The target is the DUF3859 domain-containing protein from unclassified Parabacteroides, possibly a single domain of it.

Target sequence: MPKIAPVFSIKSYGLYTAWDRGSKDLPKIIKHTLDIPAELGVEFGFILSVKKGKGEILEYCIDHPPFCDEDGKVMPPFVGTYFVNSNDFEFFLGDTIWEPADDKRGTWTLVVSYKGKEVARKCFNIF

Starting minibinder sequence: MSPYPEAIESPEEEEAFVLALEFRRAVRKVEDRELRRELTKAFRRWFKRRYPKYYYKYYRYAH

Computed backbone of the complex, before any changes:
């Protein structure tokens, strides 16, 4: 029989230690805040806890200010999927401020969805 | 297979992901800020041409 729906909760949010996407460890929380300085190398986002979700796929979307790619085209929202590999799972959704820092200022809306329904959201102000 | 939560679906996608990460790790060691900017610009232009399907997904990892 299929399991009852997974349980989602935001464990922490804000500023984190330096981290890269290839690391097996999660970044560590430095400060809980929704106000993020527009400085190169700053890591921000949230850690989501997922209980009883082993084998499930989550969708993420990062809506961001309208900065452009190398051809001058406005970058679309960053989207993708995450695979939940245990019934006690945690992952980090976020970004690192990159050059130029100035065009990253504004509202960043980070959303996680499960089967088309929003299960977590945070809006950060990059100032 | 991945040490990260991204649901990578193909060898080509994994190749694109790994290259973006490796570039980030290498370019972070370049102390000259102007050179870092030019290398990143060149890499991203090449990356978009080589992996157009995955460019917008992994663009933010190559910095």
């Amino acid at each position: 029989m299929p399991k009852i729906a997974p349980v989602f909760s935001i464990k922490s949010y804000g500023l984190y230690t330096a981290w890269d996407r290839g690391s097996k460890d999660l970044p560590k929380i430095i400060k809980h805040t929704l106000d993020i300085p527009a400085e190169l190398g700053v890591e921000f986002g949230f850690i989501l806890s997922v209980k009883k979700g082993k084998g499930e796929i989550l969708e993420y979307c990062i809506d961001h200010p309208p900065f452009c790619d190398e051809d001058g085209k406005v970058m679309p929202p960053f989207v993708g999927t995450y695979f939940v590999n245990s019934n006690d799972f945690e992952f980090f959704l976020g970004d690192t401020i990159w050059e130029p820092a100035d065009d990253k200022r504004g509202t960043w809306t980070l959303v996680v969805s499960y089967k088309g329904k929003e299960v977590a959201r945070k809006c950060f102000n990059i100032f | 297979m991945s040490p990260y939560p991204e649901a990578i679906e193909s060898p080509e996608e994994e190749e694109a992901f790994v290259l973006a990460l490796e570039f980030r790790r290498a370019v972070r060691k370049v102390e000259d800020r102007e050179l870092r900017r030019e290398l990143t610009k060149a890499f991203r232009r090449w990356f978009k041409r080589r992996y157009p399907k995955y460019y917008y997904k992994y663009y933010r990892y190559a910095h």

All structures and binding outcomes here are computer predictions, not measurements.

## Trial 1

How does mutating the binder's arginine 24 to lysine, arginine 60 to lysine, tyrosine 61 to isoleucine and histidine 63 to asparagine affect binding?

Result: Negatively, the prediction says, with no reliable pose. The starting design remains the reference, the best design so far. Its third-helix Arg60 pairs with target Asp95 and hydrogen-bonds to the Gly94 backbone. Lysine keeps the charge but may not reproduce that geometry, though no mutation is isolated.

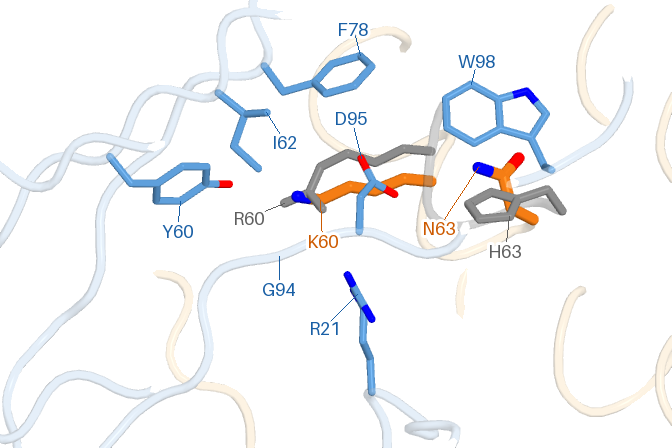
Arginine 60 to lysine and histidine 63 to asparagine near target Asp95 and Trp98, with old side chains gray, new ones orange and target residues blue. Here and below, any dashes link polar atoms that lie close in one sampled model; the description keeps to bonds found in a majority of the models.

## Trial 2

How does a variant with glutamate 6 to proline, leucine 21 to isoleucine, arginine 25 to histidine and tyrosine 61 to histidine compare in affinity?

Result: It is predicted to fall far short of the reference, and its placement is uncertain. Proline cannot make Glu6's hydrogen bond to target Tyr60, and mostly neutral histidine is a poor substitute in Arg25's salt bridge to target Asp20. Either could contribute.

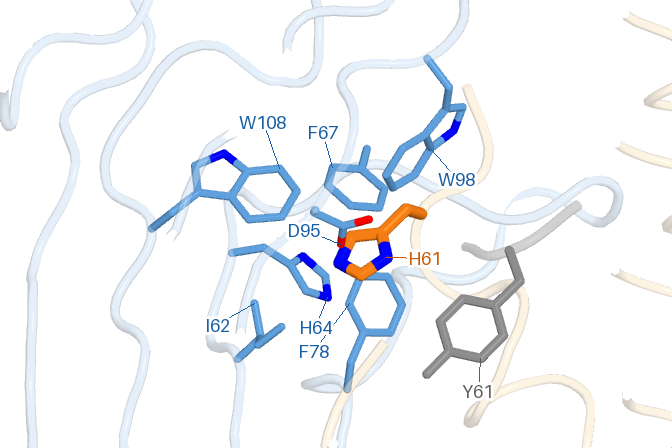
Tyrosine 61 to histidine, overlaid on the earlier pose, with target Phe78, Asp95 and Trp98.

## Trial 3

If the reference acquires phenylalanine 17 to tyrosine, arginine 28 to glutamine, lysine 48 to threonine and arginine 60 to glutamine, which way does binding move?

Result: Sharply downward, most likely, with no dependable pose. Neutral replacements cannot form Lys48's salt bridges to target Asp69 and Asp71, or Arg60's to Asp95, a plausible cost on this acidic surface.

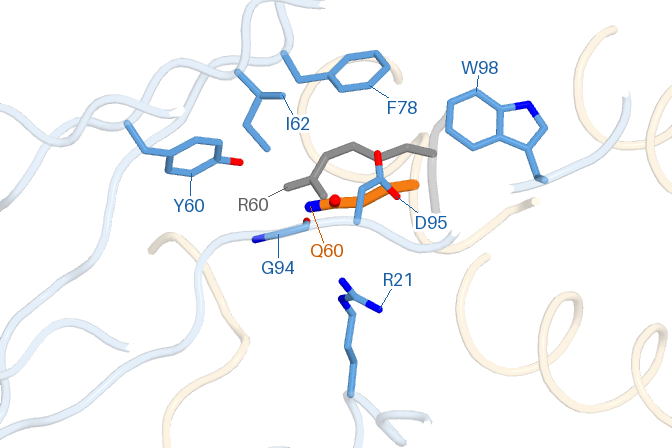
Arginine 60 to glutamine near target Gly94 and Asp95.

## Trial 4

How would you describe the impact of tyrosine 56 to leucine?

Result: Strongly positive in the prediction, and this becomes the reference. In the third helix, leucine gives up a hydrogen bond to target Asp69 but still rests against Met75 and Pro76. The smaller side chain may let its neighbors settle: binder Arg44 now reaches target Trp98, and binder Arg60 reaches target Ile62.

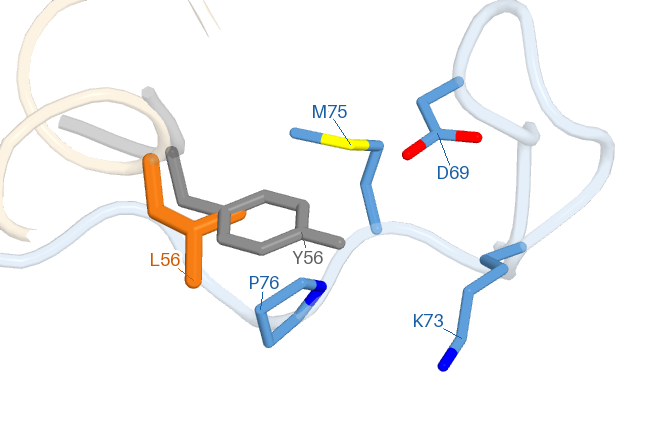
Tyrosine 56 to leucine beside target Met75 and Pro76.

## Trial 5

How does the alanine 7 to tyrosine variant compare with the reference?

Result: Its predicted affinity falls far short. This position in the binder's opening loop keeps its backbone hydrogen bond to target Thr81, and the ring adds contact with Ile57, Tyr82 and Phe83. Yet binder Glu6 loses its hydrogen bond to target Tyr60, suggesting that the bulk disturbs the loop.

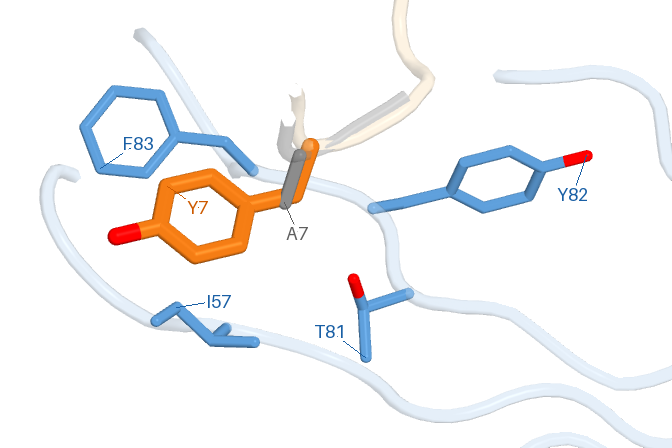
Alanine 7 to tyrosine among target Ile57, Thr81, Tyr82 and Phe83.

## Trial 6

Where does binding go with glutamate 6 to aspartate, alanine 7 to threonine, arginine 45 to asparagine and tyrosine 59 to arginine?

Result: Far downward, the model predicts, and it cannot place the binder securely. Tyr59's ring lies against target Met75, Phe78 and Trp98, a hydrophobic patch that may not suit arginine. The other mutations could also matter.

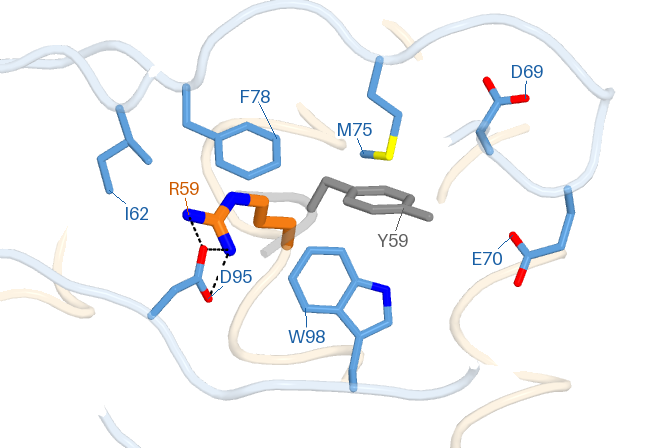
Tyrosine 59 to arginine near target Met75, Phe78 and Trp98.

## Trial 7

What impact does proline 5 to isoleucine have on binding?

Result: Negative, most likely. Isoleucine retains contact with target Tyr82 and the backbone hydrogen bond to Phe83, but no longer meets Phe89. Losing proline's rigidity may also loosen the loop.

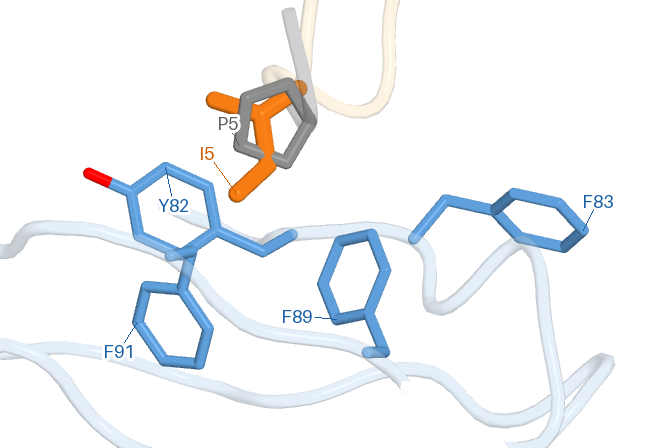
Proline 5 to isoleucine near target Tyr82, Phe83 and Phe89.

## Trial 8

How does the histidine 63 to glutamine variant measure up?

Result: It is predicted to bind far more weakly than the reference. The binder's last residue still touches target Trp98 but loses Thr96, including a hydrogen bond to its backbone. Binder Arg44 also leaves Trp98, so histidine may help organize this region.

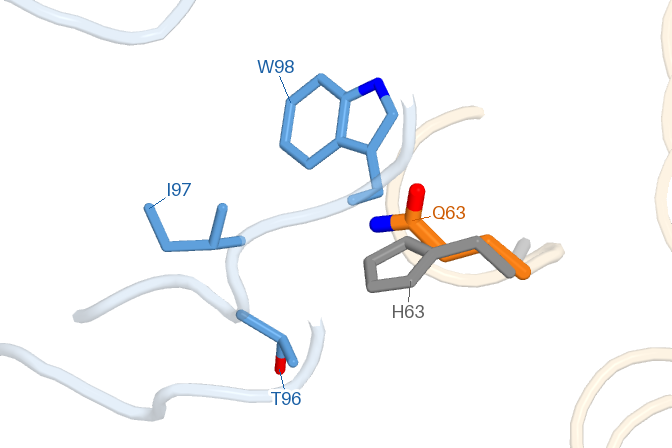
Histidine 63 to glutamine beside target Thr96 and Trp98.

## Trial 9

Suppose the reference acquires alanine 7 to glycine, leucine 56 to aspartate, alanine 62 to methionine and histidine 63 to glutamine: which way does binding move?

Result: Upward, most likely, and all four carry forward into the new reference. Asp56 forms a salt bridge with target Lys73 while still touching Pro76, Gly7 keeps the backbone bond to target Thr81, and Met62 makes no lasting contact. The new charge pair is a plausible benefit, but it is not tested alone. Gln63, costly by itself, is evidently tolerated or offset here.

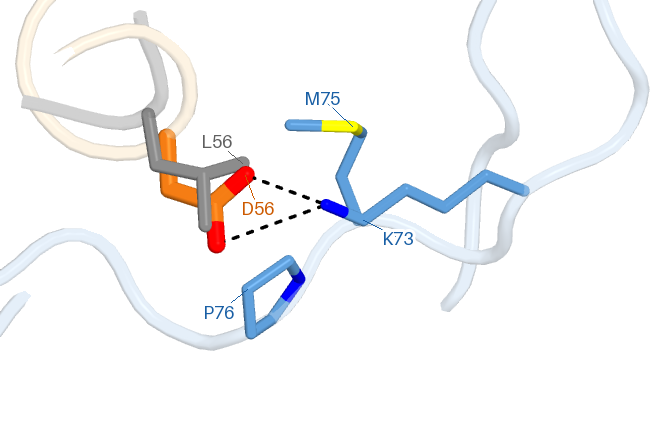
Leucine 56 to aspartate with target Lys73, Met75 and Pro76.

## Trial 10

What is the effect of tyrosine 59 to isoleucine?

Result: Negative for predicted binding. Isoleucine still meets target Met75 and Phe78 but not Asp69, and binder Arg60 loses touch with target Ile62. Hydrophobicity alone seems insufficient without tyrosine's reach.

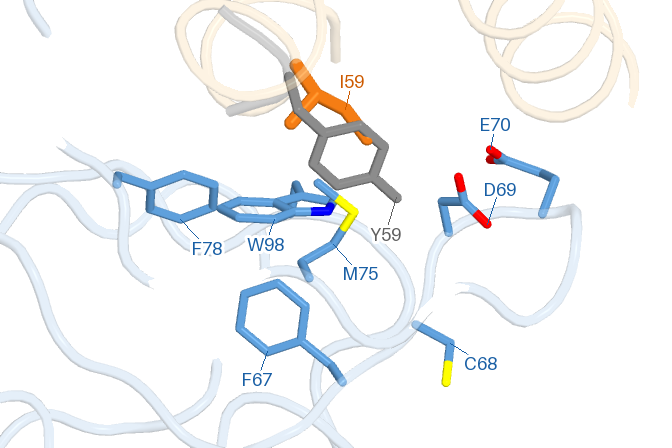
Tyrosine 59 to isoleucine near target Asp69, Met75 and Phe78.

## Trial 11

How does a variant with proline 5 to lysine, glycine 7 to tyrosine, leucine 21 to isoleucine and lysine 41 to arginine compare?

Result: It falls short of the reference in predicted affinity. Lys5 only grazes target Tyr82 and loses the backbone bond to Phe83, while Tyr7 again adds bulk without evident reward. Binder Ile21 and Arg41 keep their partners, target Arg21 and Glu70, so the loop mutations are likelier causes.

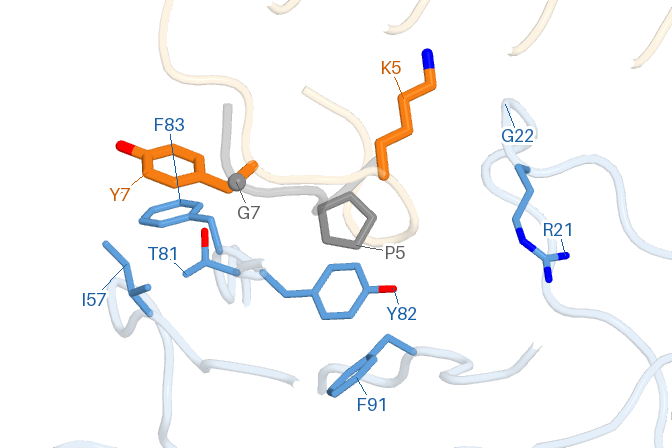
Proline 5 to lysine and glycine 7 to tyrosine near target Thr81, Tyr82 and Phe83.

## Trial 12

Which direction does binding take with glutamate 6 to asparagine, arginine 45 to glutamate, aspartate 56 to serine and tyrosine 59 to phenylalanine?

Result: Steeply downward, by prediction, with no trustworthy pose. Glu45 puts a negative charge where arginine pairs with target Asp71, and serine cannot form Asp56's salt bridge to target Lys73. Poorer charge matching is a reasonable, unproven explanation.

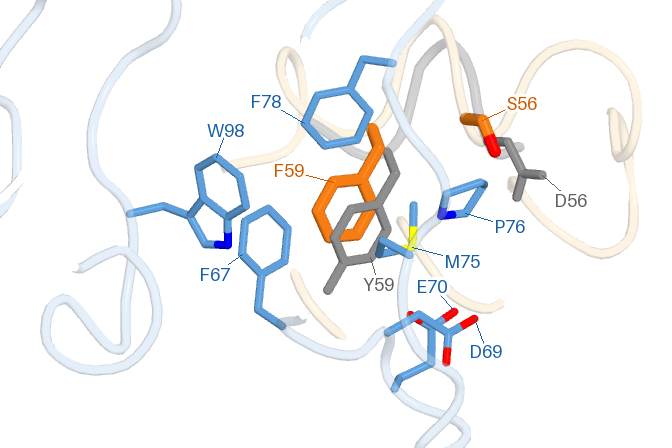
Tyrosine 59 to phenylalanine and aspartate 56 to serine near target Met75, Pro76 and Phe78.

## Trial 13

How would you describe the impact of leucine 21 to valine?

Result: Negligible, most likely, so the reference stays. In the first helix, valine still touches target Arg21 and adds Gly22, while binder Arg24 loses its contact with Arg21. A smaller hydrophobic side chain appears to serve about equally well.

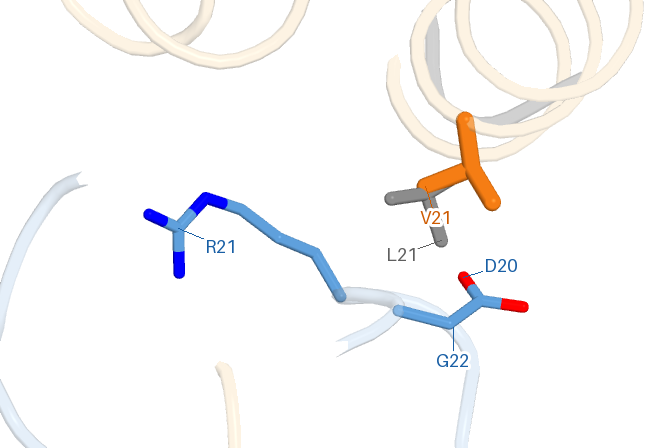
Leucine 21 to valine beside target Arg21 and Gly22.

## Trial 14

How does a variant with arginine 24 to alanine, arginine 28 to alanine, arginine 44 to isoleucine and arginine 60 to asparagine fare?

Result: It is predicted to trail the reference badly, and no convincing pose emerges. The replacements cannot supply Arg24's hydrogen bond to target Thr96, or the salt bridges from Arg44 to Glu70 and Arg60 to Asp95. Their individual costs cannot be separated.

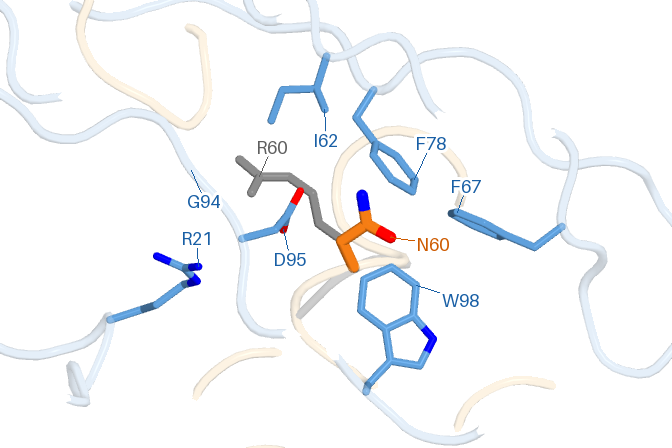
Arginine 60 to asparagine, overlaid on the earlier pose, near target Gly94 and Asp95.

## Trial 15

If the reference acquires proline 5 to phenylalanine, arginine 33 to proline, lysine 41 to arginine and lysine 57 to arginine, where does binding go?

Result: Probably nowhere; the prediction stays flat and the reference stands. Phe5 loses the backbone bond to target Phe83 but reaches Trp19 and Leu26. Pro33 forfeits a salt bridge to target Glu99, Arg57 gains a hydrogen bond to the target's Thr81 backbone, and Arg41 still touches Glu70. Gains and losses may cancel.

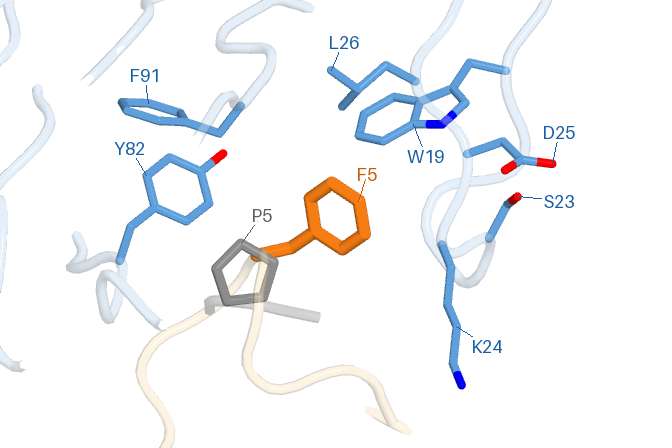
Proline 5 to phenylalanine among target Trp19, Leu26 and Tyr82.

## Trial 16

What is the impact of tyrosine 4 to phenylalanine, arginine 44 to glutamine, lysine 48 to phenylalanine and tyrosine 59 to glutamine?

Result: Strongly negative in the prediction, with the pose left unresolved. The second helix loses charges that pair with target Asp69, Glu70 and Asp71, and position 59 loses its ring. Both changes may contribute.

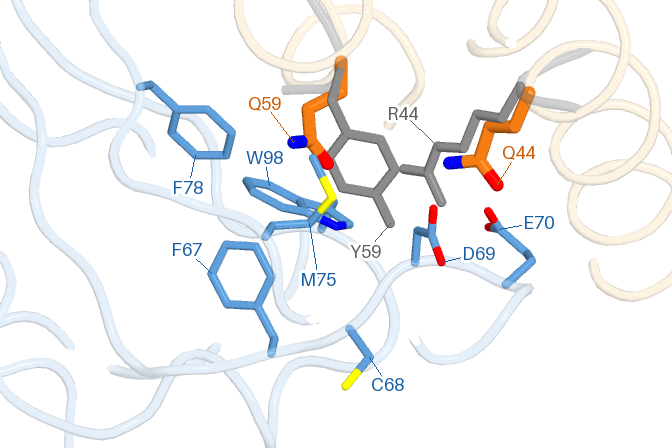
Tyrosine 59 to glutamine and arginine 44 to glutamine, overlaid on the earlier pose, near target Glu70 and Phe78.

## What the predictions favor

The best design comes from trial 9 and carries Gly7, Asp56, Met62 and Gln63. It has a confidently modelled interface and is predicted to bind far better than the start.

Final sequence: MSPYPEGIESPEEEEAFVLALEFRRAVRKVEDRELRRELTKAFRRWFKRRYPKYYDKYYRYMQ

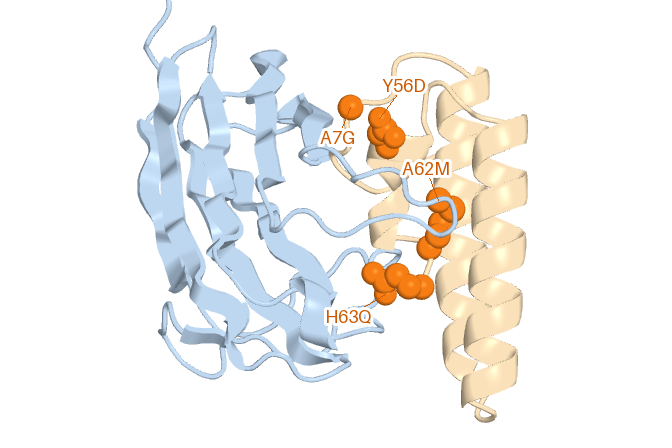
The final complex, with the target pale blue, the binder pale orange and side chains that differ from the start as orange spheres.

The predictions favor matched charges: binder Arg44, Arg45 and Lys48 facing the target's acidic Asp69 to Asp71 loop, Arg25 facing Asp20, and Arg60 facing Asp95. Every variant replacing one of these fares worse, though always alongside other mutations. Binder position 56 does better with leucine than tyrosine, and aspartate there can pair with target Lys73. Position 59 favors tyrosine against target Met75 and Phe78.

In the opening loop, the predictions favor Pro5, Glu6 and a small residue at 7, laid along target Tyr60 and Thr81 to Phe83. Binder position 21 accepts leucine or valine. Avoid bulk at 7, stripping positive charge from the binding face, and replacing His63 with glutamine on its own.